Engineer: How does a small helical protein hold a surface where aromatic rings and a proline sit among charged side chains? The target is an endonuclease domain-containing protein from Sphingomonadales, and the binder is an 85-residue minibinder.

Target sequence: MAEIAKFAHEMRRNPTEPEVRLWRALSNRQLGGHKFRRQTEIGPFIVDFFCPQKALAVEVDGETHDIEHDLRRDTALGYFGVKVLHFANPDVTGNRDGVLTAILGVLHETPDRWERPHPNPSPEGEGLKAEN

Starting binder: NKSEKEKTYEEIKKKIDEILNKYKGDLESKENKKKIAKELLELFVKYGLITEEEVDDLYDFLVNEDVKIMVKFMISLARHKLRNQ

A model of the two together, with the target as the first chain:
């Protein structure tokens, strides 16, 4: 059963139907001109959708999850400057417009966080992971 | 040239490795995970990467994870914090 521990570590999966429906509205900068990415790695975590400009993660939650674990994970993501929004599958399938309105509201209220100015807004230290 | 941030990042990774080496042979015991988490958080406070007020929440997160996840979290956090200073 060592295989179970590997799978619990975070197996990348095919998107669920609610995730597909939400992505159709988030992709191609459709929501307020903001760019989202899917299945984004942040530290040891993979989040469902991520807007780098605002450091906003959006998670579509299934019926089974550990609320205490989710709270600890959200807190940990906060140390990377990431804010997390959670929506249940039924909300995405039954009220996608309400979900999008909530996401857009948070995007509007959130200052840009994709680059903490390090003295200037021009090229922050390139060279991270840069090859020679 | 290599920035001071890159030198600091490499130094922190070495110190994380030193902490882990103290407990090699039994990294995943509950007692040792608690000690590792405390030492890692003390290191990060010393380097100004987190504040003392942030320690309790991070400790609760770290002790509930495998050491592999704990280490990946701390290394990623160091890079993130140094990049954004």
């Amino acid at each position: 059963m060592a295989e179970i521990a590997k799978f619990a570590h975070e197996m990348r999966r095919n998107p669920t139907e609610p995730e597909v429906r939400l992505w159709r509205a988030l992709s191609n900068r459709q929501l307020g001109g903001h760019k989202f990415r899917r299945q984004t790695e942040i530290g040891p975590f993979i989040v469902d959708f991520f807007c780098p400009q605002k450091a906003l993660a959006v998670e579509v939650d299934g019926e089974t999850h550990d609320i205490e674990h989710d709270l600890r994970r959200d807190t940990a993501l906060g140390y990377f400057g990431v804010k997390v929004l959670h929506f249940a599958n039924p909300d995405v399938t039954g009220n996608r417009d309400g979900v999008l309105t909530a996401i857009l509201g948070v995007l509007h209220e959130t200052p840009d966080r994709w680059e903490r100015p390090h003295p200037n807004p021009s090229p922050e230290g390139e060279g991270l992971k840069a090859e020679n | 040239n290599k920035s001071e941030k890159e030198k600091t990042y490499e130094e922190i990774k070495k110190k994380i490795d030193e902490i882990l080496n103290k407990y090699k042979g039994d990294l995943e015991s509950k007692e040792n995970k608690k000690k590792i988490a405390k030492e890692l958080l003390e290191l990060f406070v010393k380097y100004g990467l987190i504040t003392e007020e942030e320690v309790d929440d991070l400790y609760d997160f770290l002790v509930n994870e495998d050491v592999k996840i704990m280490v990946k979290f701390m290394i990623s956090l160091a890079r993130h914090k140094l990049r954004n200073q």

Analyst: All structures and binding effects here are computed, with no measurements behind them. The binder starts with two helices against the target. On helix 3, E54 and L58 meet target Y79, F61 lies against target F45, R72 and A76, and N64 touches target R72. On helix 4, I69, F73, S76, L77 and H80 cover a patch around target P44 and F80, while K72 forms a salt bridge with target E41. Each design is compared with the reference, the best so far.

Engineer: Does I69->V + F73->Y + R79->N reduce predicted affinity?

Analyst: No, predicted affinity rises, and this becomes the reference. Binder V69 still touches target P44. Binder Y73 keeps the old ring's contacts with target P44, A76 and F80, adds F45, and hydrogen bonds to the backbone of A76. Binder position 79 stays off the interface. A hydroxyl can anchor a ring this way, but the swaps share the credit.

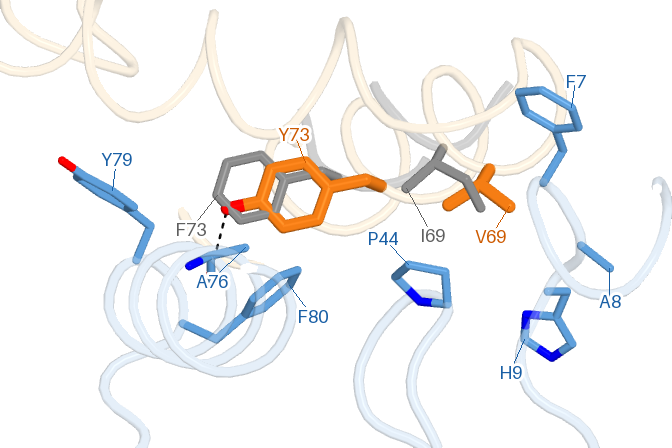
F73->Y and I69->V near target P44, A76 and F80, with old side chains gray, new ones orange and target residues blue. These views use one predicted model apiece and draw its polar contacts as dashes; the description keeps to bonds found in a majority of the models.

Engineer: Is predicted binding preserved with D66->N + L82->Q?

Analyst: Yes, essentially, and the reference stays. Neither binder position, 66 in a loop or 82 on helix 4, has a lasting target contact before or after, which may explain the tolerance.

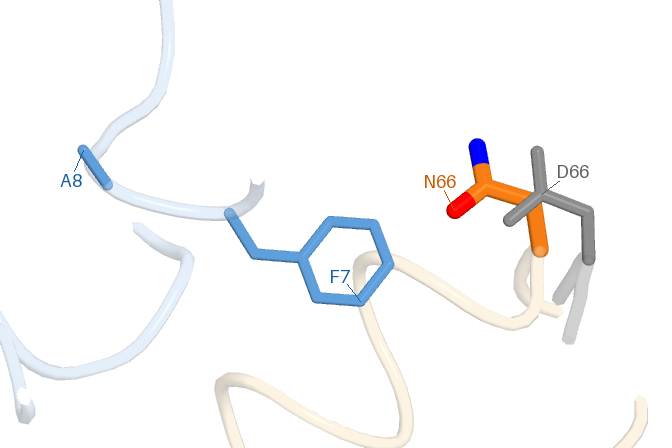
D66->N with target F7 and A8.

Engineer: Give me a call on D66->I + Y73->W: keep, cut, or indifferent?

Analyst: Cut; predicted binding is far worse, and the binder has no reliable placement. Binder Y73 fitted among target P44, F45, A76 and F80, where tryptophan may be too bulky. The loop also trades a charge for a hydrophobic group, so blame is uncertain.

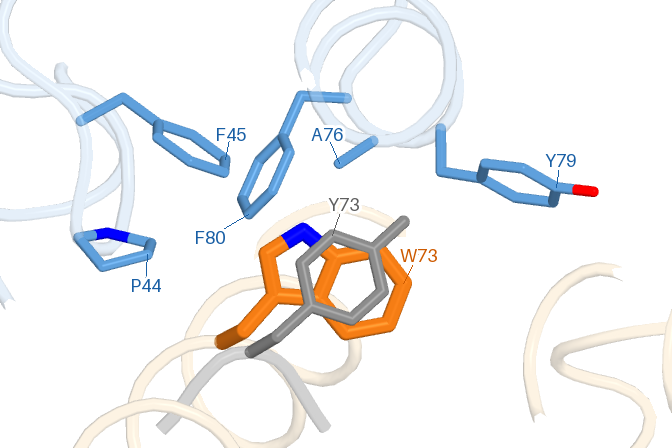
Y73->W with target P44, F45, A76 and F80.

Engineer: True or false: E54->R + N64->Q + D66->E would outperform the reference.

Analyst: False, it is predicted to fall far behind. Binder R54 still meets target Y79, binder Q64 still meets target R72, and the loop residue stays clear. Position 54 reverses its charge, but the contacts don't explain the loss.

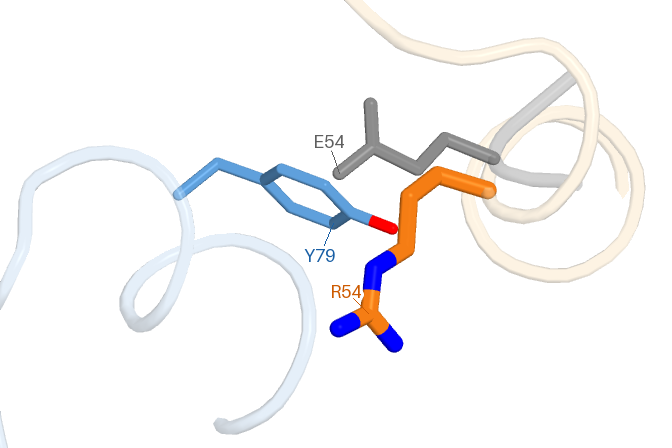
E54->R beside target Y79.

Engineer: Is E54->Y + E65->R something I'd regret ordering?

Analyst: Probably; predicted binding drops sharply, leaving the docking uncertain. Binder E54 rested against target Y79, and loop residue E65 grazed target H69. Both acids give way to larger side chains, so either bulk or charge could be responsible.

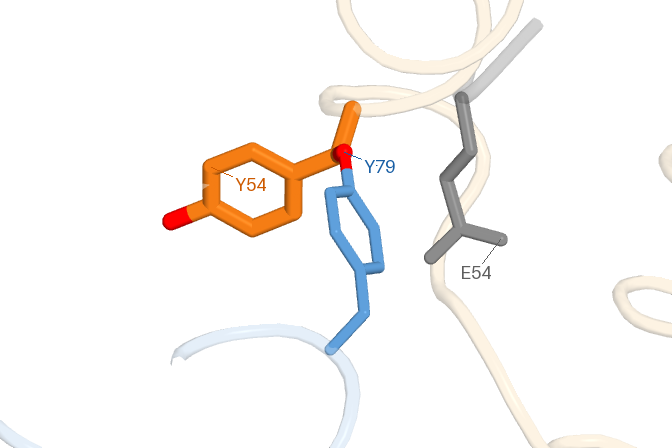
E54->Y beside target Y79.

Engineer: Does D60->E + Y73->L lower the computed affinity?

Analyst: Yes, computed affinity falls steeply, with no dependable binding geometry. Binder D60 only brushed target R72, and glutamate keeps its charge. I suspect leucine more, since it lacks the flat ring that binder Y73 set against target P44, F45 and F80.

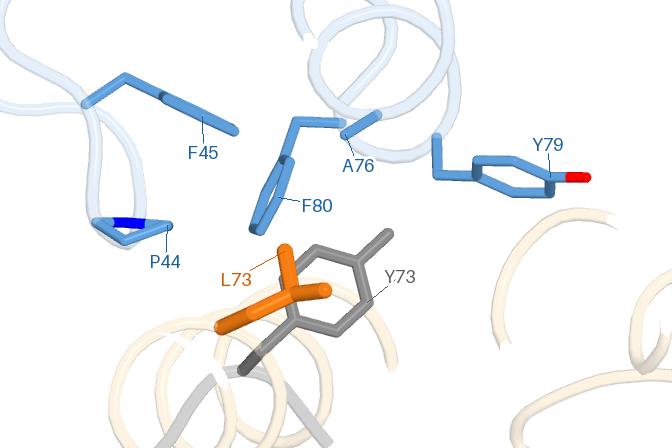
Y73->L with target P44, F45, A76 and F80.

Engineer: Does modelled binding survive D57->L + F61->R?

Analyst: No, modelled binding is greatly reduced and the complex is unresolved. Binder D57 lightly touched target T75 and Y79, while F61 covered target F45, A76 and R72. Arginine would replace that nonpolar cover with a positive charge beside target R72, a plausible source of repulsion.

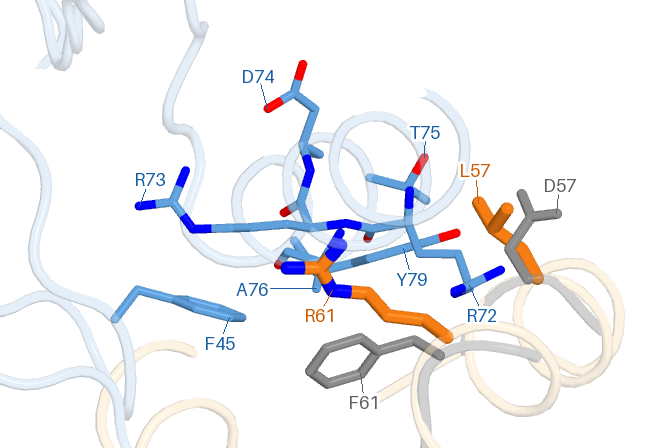
F61->R and D57->L laid onto the earlier pose, near target F45, R72, T75, A76 and Y79.

Engineer: Keep, cut, or indifferent on D57->S + S76->N?

Analyst: Cut; expected binding is much worse, without a trustworthy fit. Binder S76 sits against target F80, where a larger amide may lack room. Shortening binder D57 and removing its charge near target Y79 could also contribute.

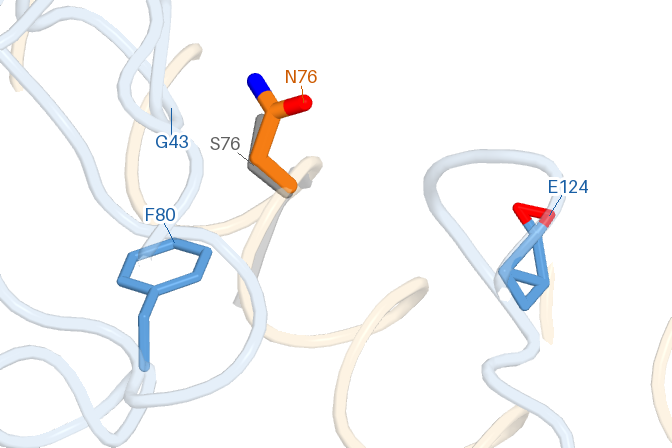
S76->N with target G43 and F80.

Engineer: True or false: L58->E + D66->Q would beat the reference.

Analyst: False, it is predicted to do far worse and finds no convincing position. Binder L58 gave target Y79 a hydrophobic partner, and burying a carboxylate there would cost hydration. That seems likelier than the swap at binder 66, which had no stable contact.

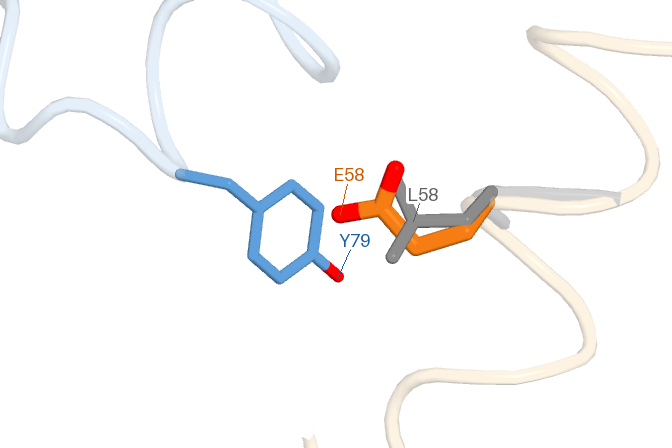
L58->E laid onto the earlier pose, beside target Y79.

Engineer: Would I regret ordering L58->F + D66->E?

Analyst: Probably; predicted binding is worse, though less drastically. Binder F58 retains the contact with target Y79, binder D57 now leans on that ring too, and E66 stays clear. The contacts don't account for the decline. D66->E appears in an earlier losing design, so phenylalanine cannot take all the blame.

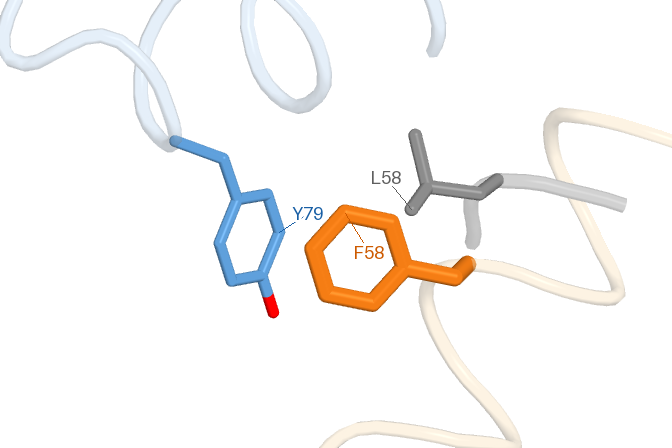
L58->F beside target Y79.

Engineer: Does D17->E + N64->H weaken predicted affinity?

Analyst: No, it is predicted to strengthen, and both swaps enter the reference. On binder helix 1, D17 had no firm contact, whereas the longer E17 just reaches target M1. Binder H64 keeps the contact with target R72, perhaps offering it a broader face. The pose also shifts, and binder D57 settles against target Y79, so the benefit may be distributed.

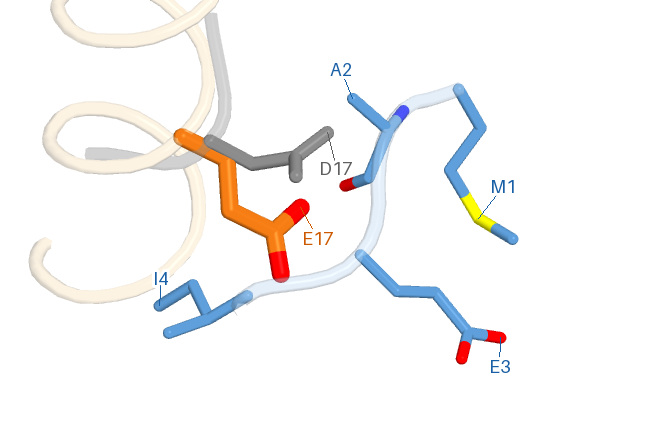
D17->E with target M1, A2, E3 and I4.

Engineer: Is predicted binding retained with L58->I + F61->R?

Analyst: No, the prediction is far poorer, with no credible arrangement. Binder 61 again loses its ring against target F45, R72 and A76. Arginine there now features in two large losses, which strengthens the suspicion, although isoleucine's branching at binder 58 might also disturb the fit with target Y79.

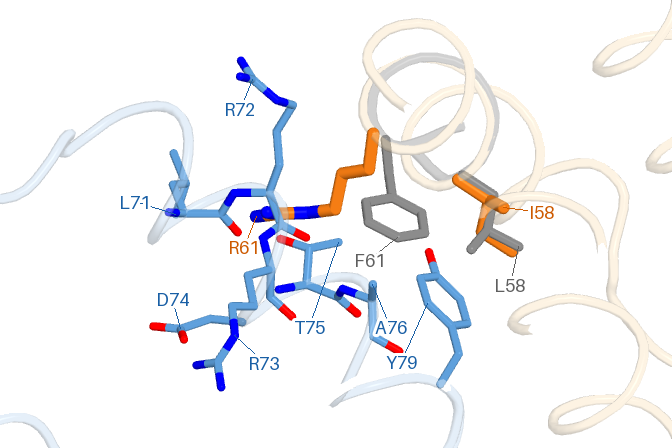
F61->R and L58->I laid onto the earlier pose, near target R72, A76 and Y79.

Engineer: What's your call on K2->E + K38->E?

Analyst: Indifferent; predicted binding is flat, so the reference stands. These binder positions, on helices 1 and 2, make no persistent target contact with either charge. The pose moves, but charge reversal away from the interface seems tolerated here.

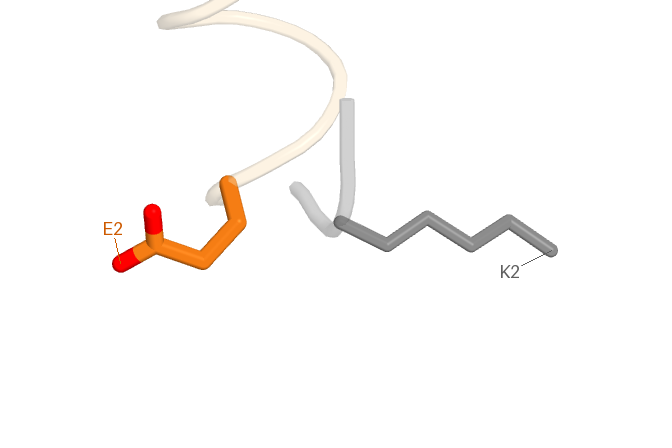
K2->E, with the old binder laid onto the new pose and no target residue close enough to draw.

Engineer: True or false: E54->P + F61->M + L77->I would improve on the reference.

Analyst: False, it is predicted to be much weaker, and its orientation is unclear. Proline may distort binder helix 3 near target Y79. Methionine removes the ring facing target F45, and isoleucine reshapes binder 77's contact with target Y79 and F80. Any of these could matter.

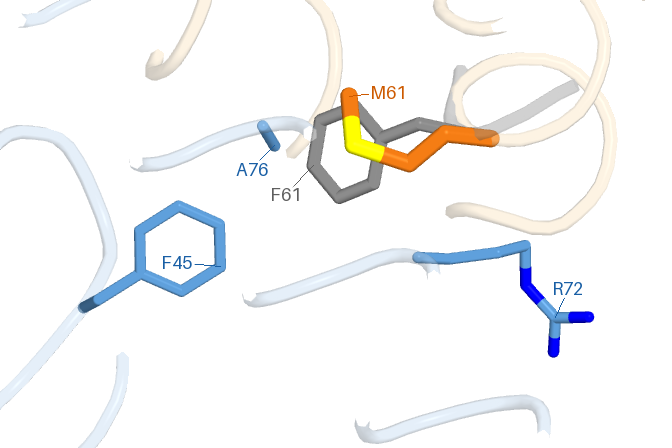
F61->M laid onto the earlier pose, with target F45, R72 and A76.

Engineer: Is I16->L + Y73->R + K81->E an order I'd regret?

Analyst: Probably; modelled binding falls a long way, with no well-defined complex. Binder I16 was off the interface and K81 only skimmed target Y79. The likeliest cause is arginine at binder 73, which would put a charge among the largely nonpolar target P44, F45, A76 and F80.

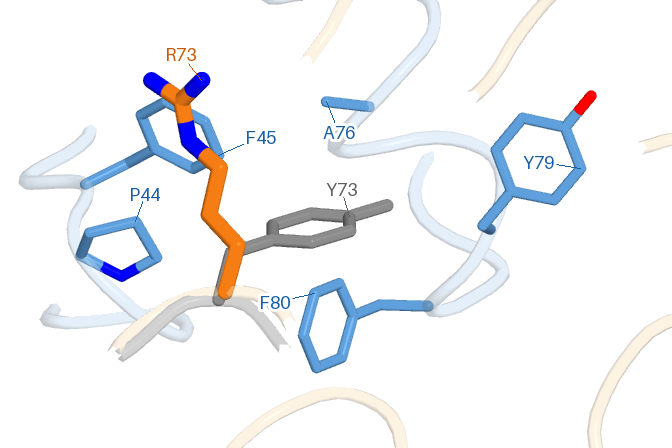
Y73->R laid onto the earlier pose, with target P44, F45, A76 and F80.

Engineer: Does E54->L + F61->V reduce expected affinity?

Analyst: Yes, expected affinity drops heavily, and the placement is unreliable. Binder 54 loses its polar group beside target Y79. Valine at binder 61 is hydrophobic but probably too short to span target F45, R72 and A76. Alongside the methionine and arginine designs, this suggests that the ring's shape matters.

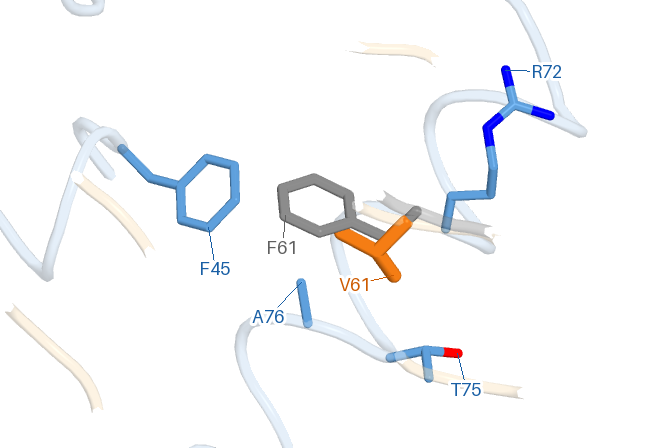
F61->V laid onto the earlier pose, with target F45, R72 and A76.

Engineer: Is computed binding preserved with E54->Q + D57->E?

Analyst: Preserved and improved in the prediction, making this the reference. Binder Q54 keeps glutamate's size and its contact with target Y79. Binder E57 touches target T75 and Y79, as aspartate did, and adds a hydrogen bond to Y79. Its extra methylene plausibly supplies the reach, though neither swap is isolated.

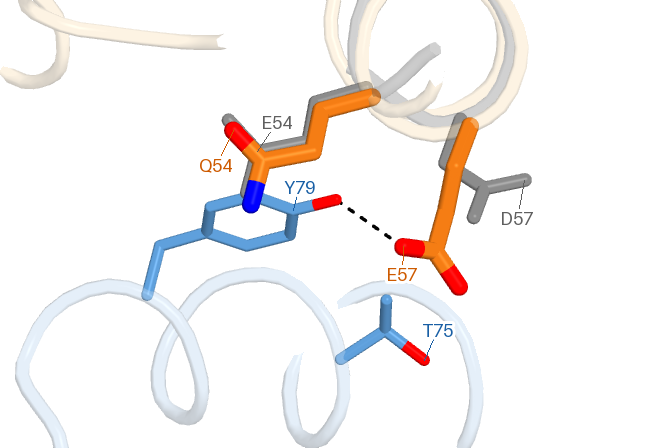
D57->E and E54->Q with target T75 and Y79.

Engineer: Keep, cut, or indifferent on Y73->F + N84->Q?

Analyst: Indifferent; predicted binding is about level, and the reference is unchanged. Binder F73 holds target P44, A76 and F80 but gives up F45 and the backbone hydrogen bond. Binder K68 and V71 lose their contacts with target A8 and I4, respectively, and position 84 stays uninvolved. The tie suggests that the ring at 73 matters more than its hydroxyl.

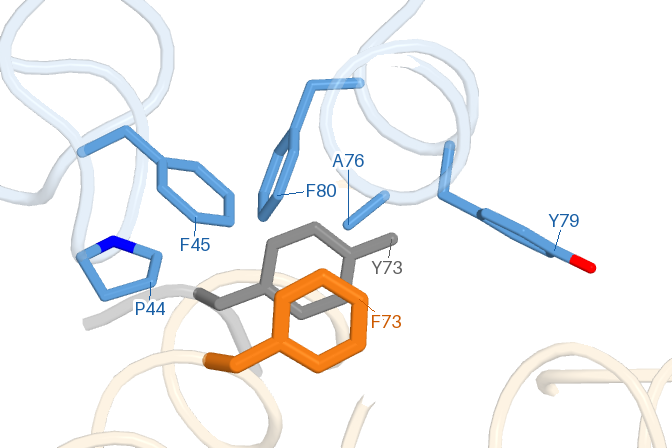
Y73->F with target P44, F45, A76 and F80.

Engineer: Which design is best overall?

Analyst: The one carrying D17->E + E54->Q + D57->E + N64->H + I69->V + F73->Y + R79->N. It is predicted to bind far better than the start, with a confidently modelled interface.

Its sequence is: NKSEKEKTYEEIKKKIEEILNKYKGDLESKENKKKIAKELLELFVKYGLITEEQVDELYDFLVHEDVKVMVKYMISLANHKLRNQ

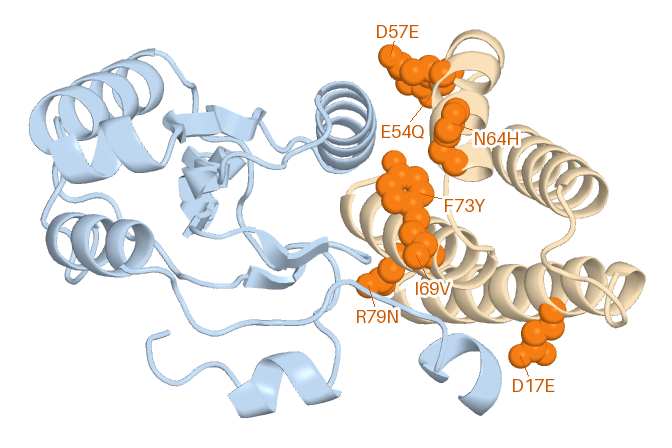
The final complex, with the target pale blue, the binder pale orange and side chains that differ from the start as orange spheres.

Engineer: What does this target want from a binder?

Analyst: The predictions favor a pair of aromatic anchors: phenylalanine at binder 61 against target F45, R72 and A76, and tyrosine or phenylalanine at binder 73 against target P44, A76 and F80. Around target Y79, they favor binder leucines at 58 and 77, glutamine at 54 and a hydrogen-bonding glutamate at 57.

The best model also has a small serine at binder 76 against target F80, binder H64 on target R72, and binder K72 paired with target E41. Binder H80 meets target F80, W114 and P119. Toward the target's N-terminus, binder E17 hydrogen bonds to the M1 backbone, while binder L20, K68, V69, V71 and I75 cover target I4, F7 and A8.

The predictions argue against charged or aliphatic replacements for either anchor, tryptophan at 73, a charge at 58, a larger residue at 76, and bulky residues or proline at 54. Each of those comes with other swaps, so these cautions remain inferences.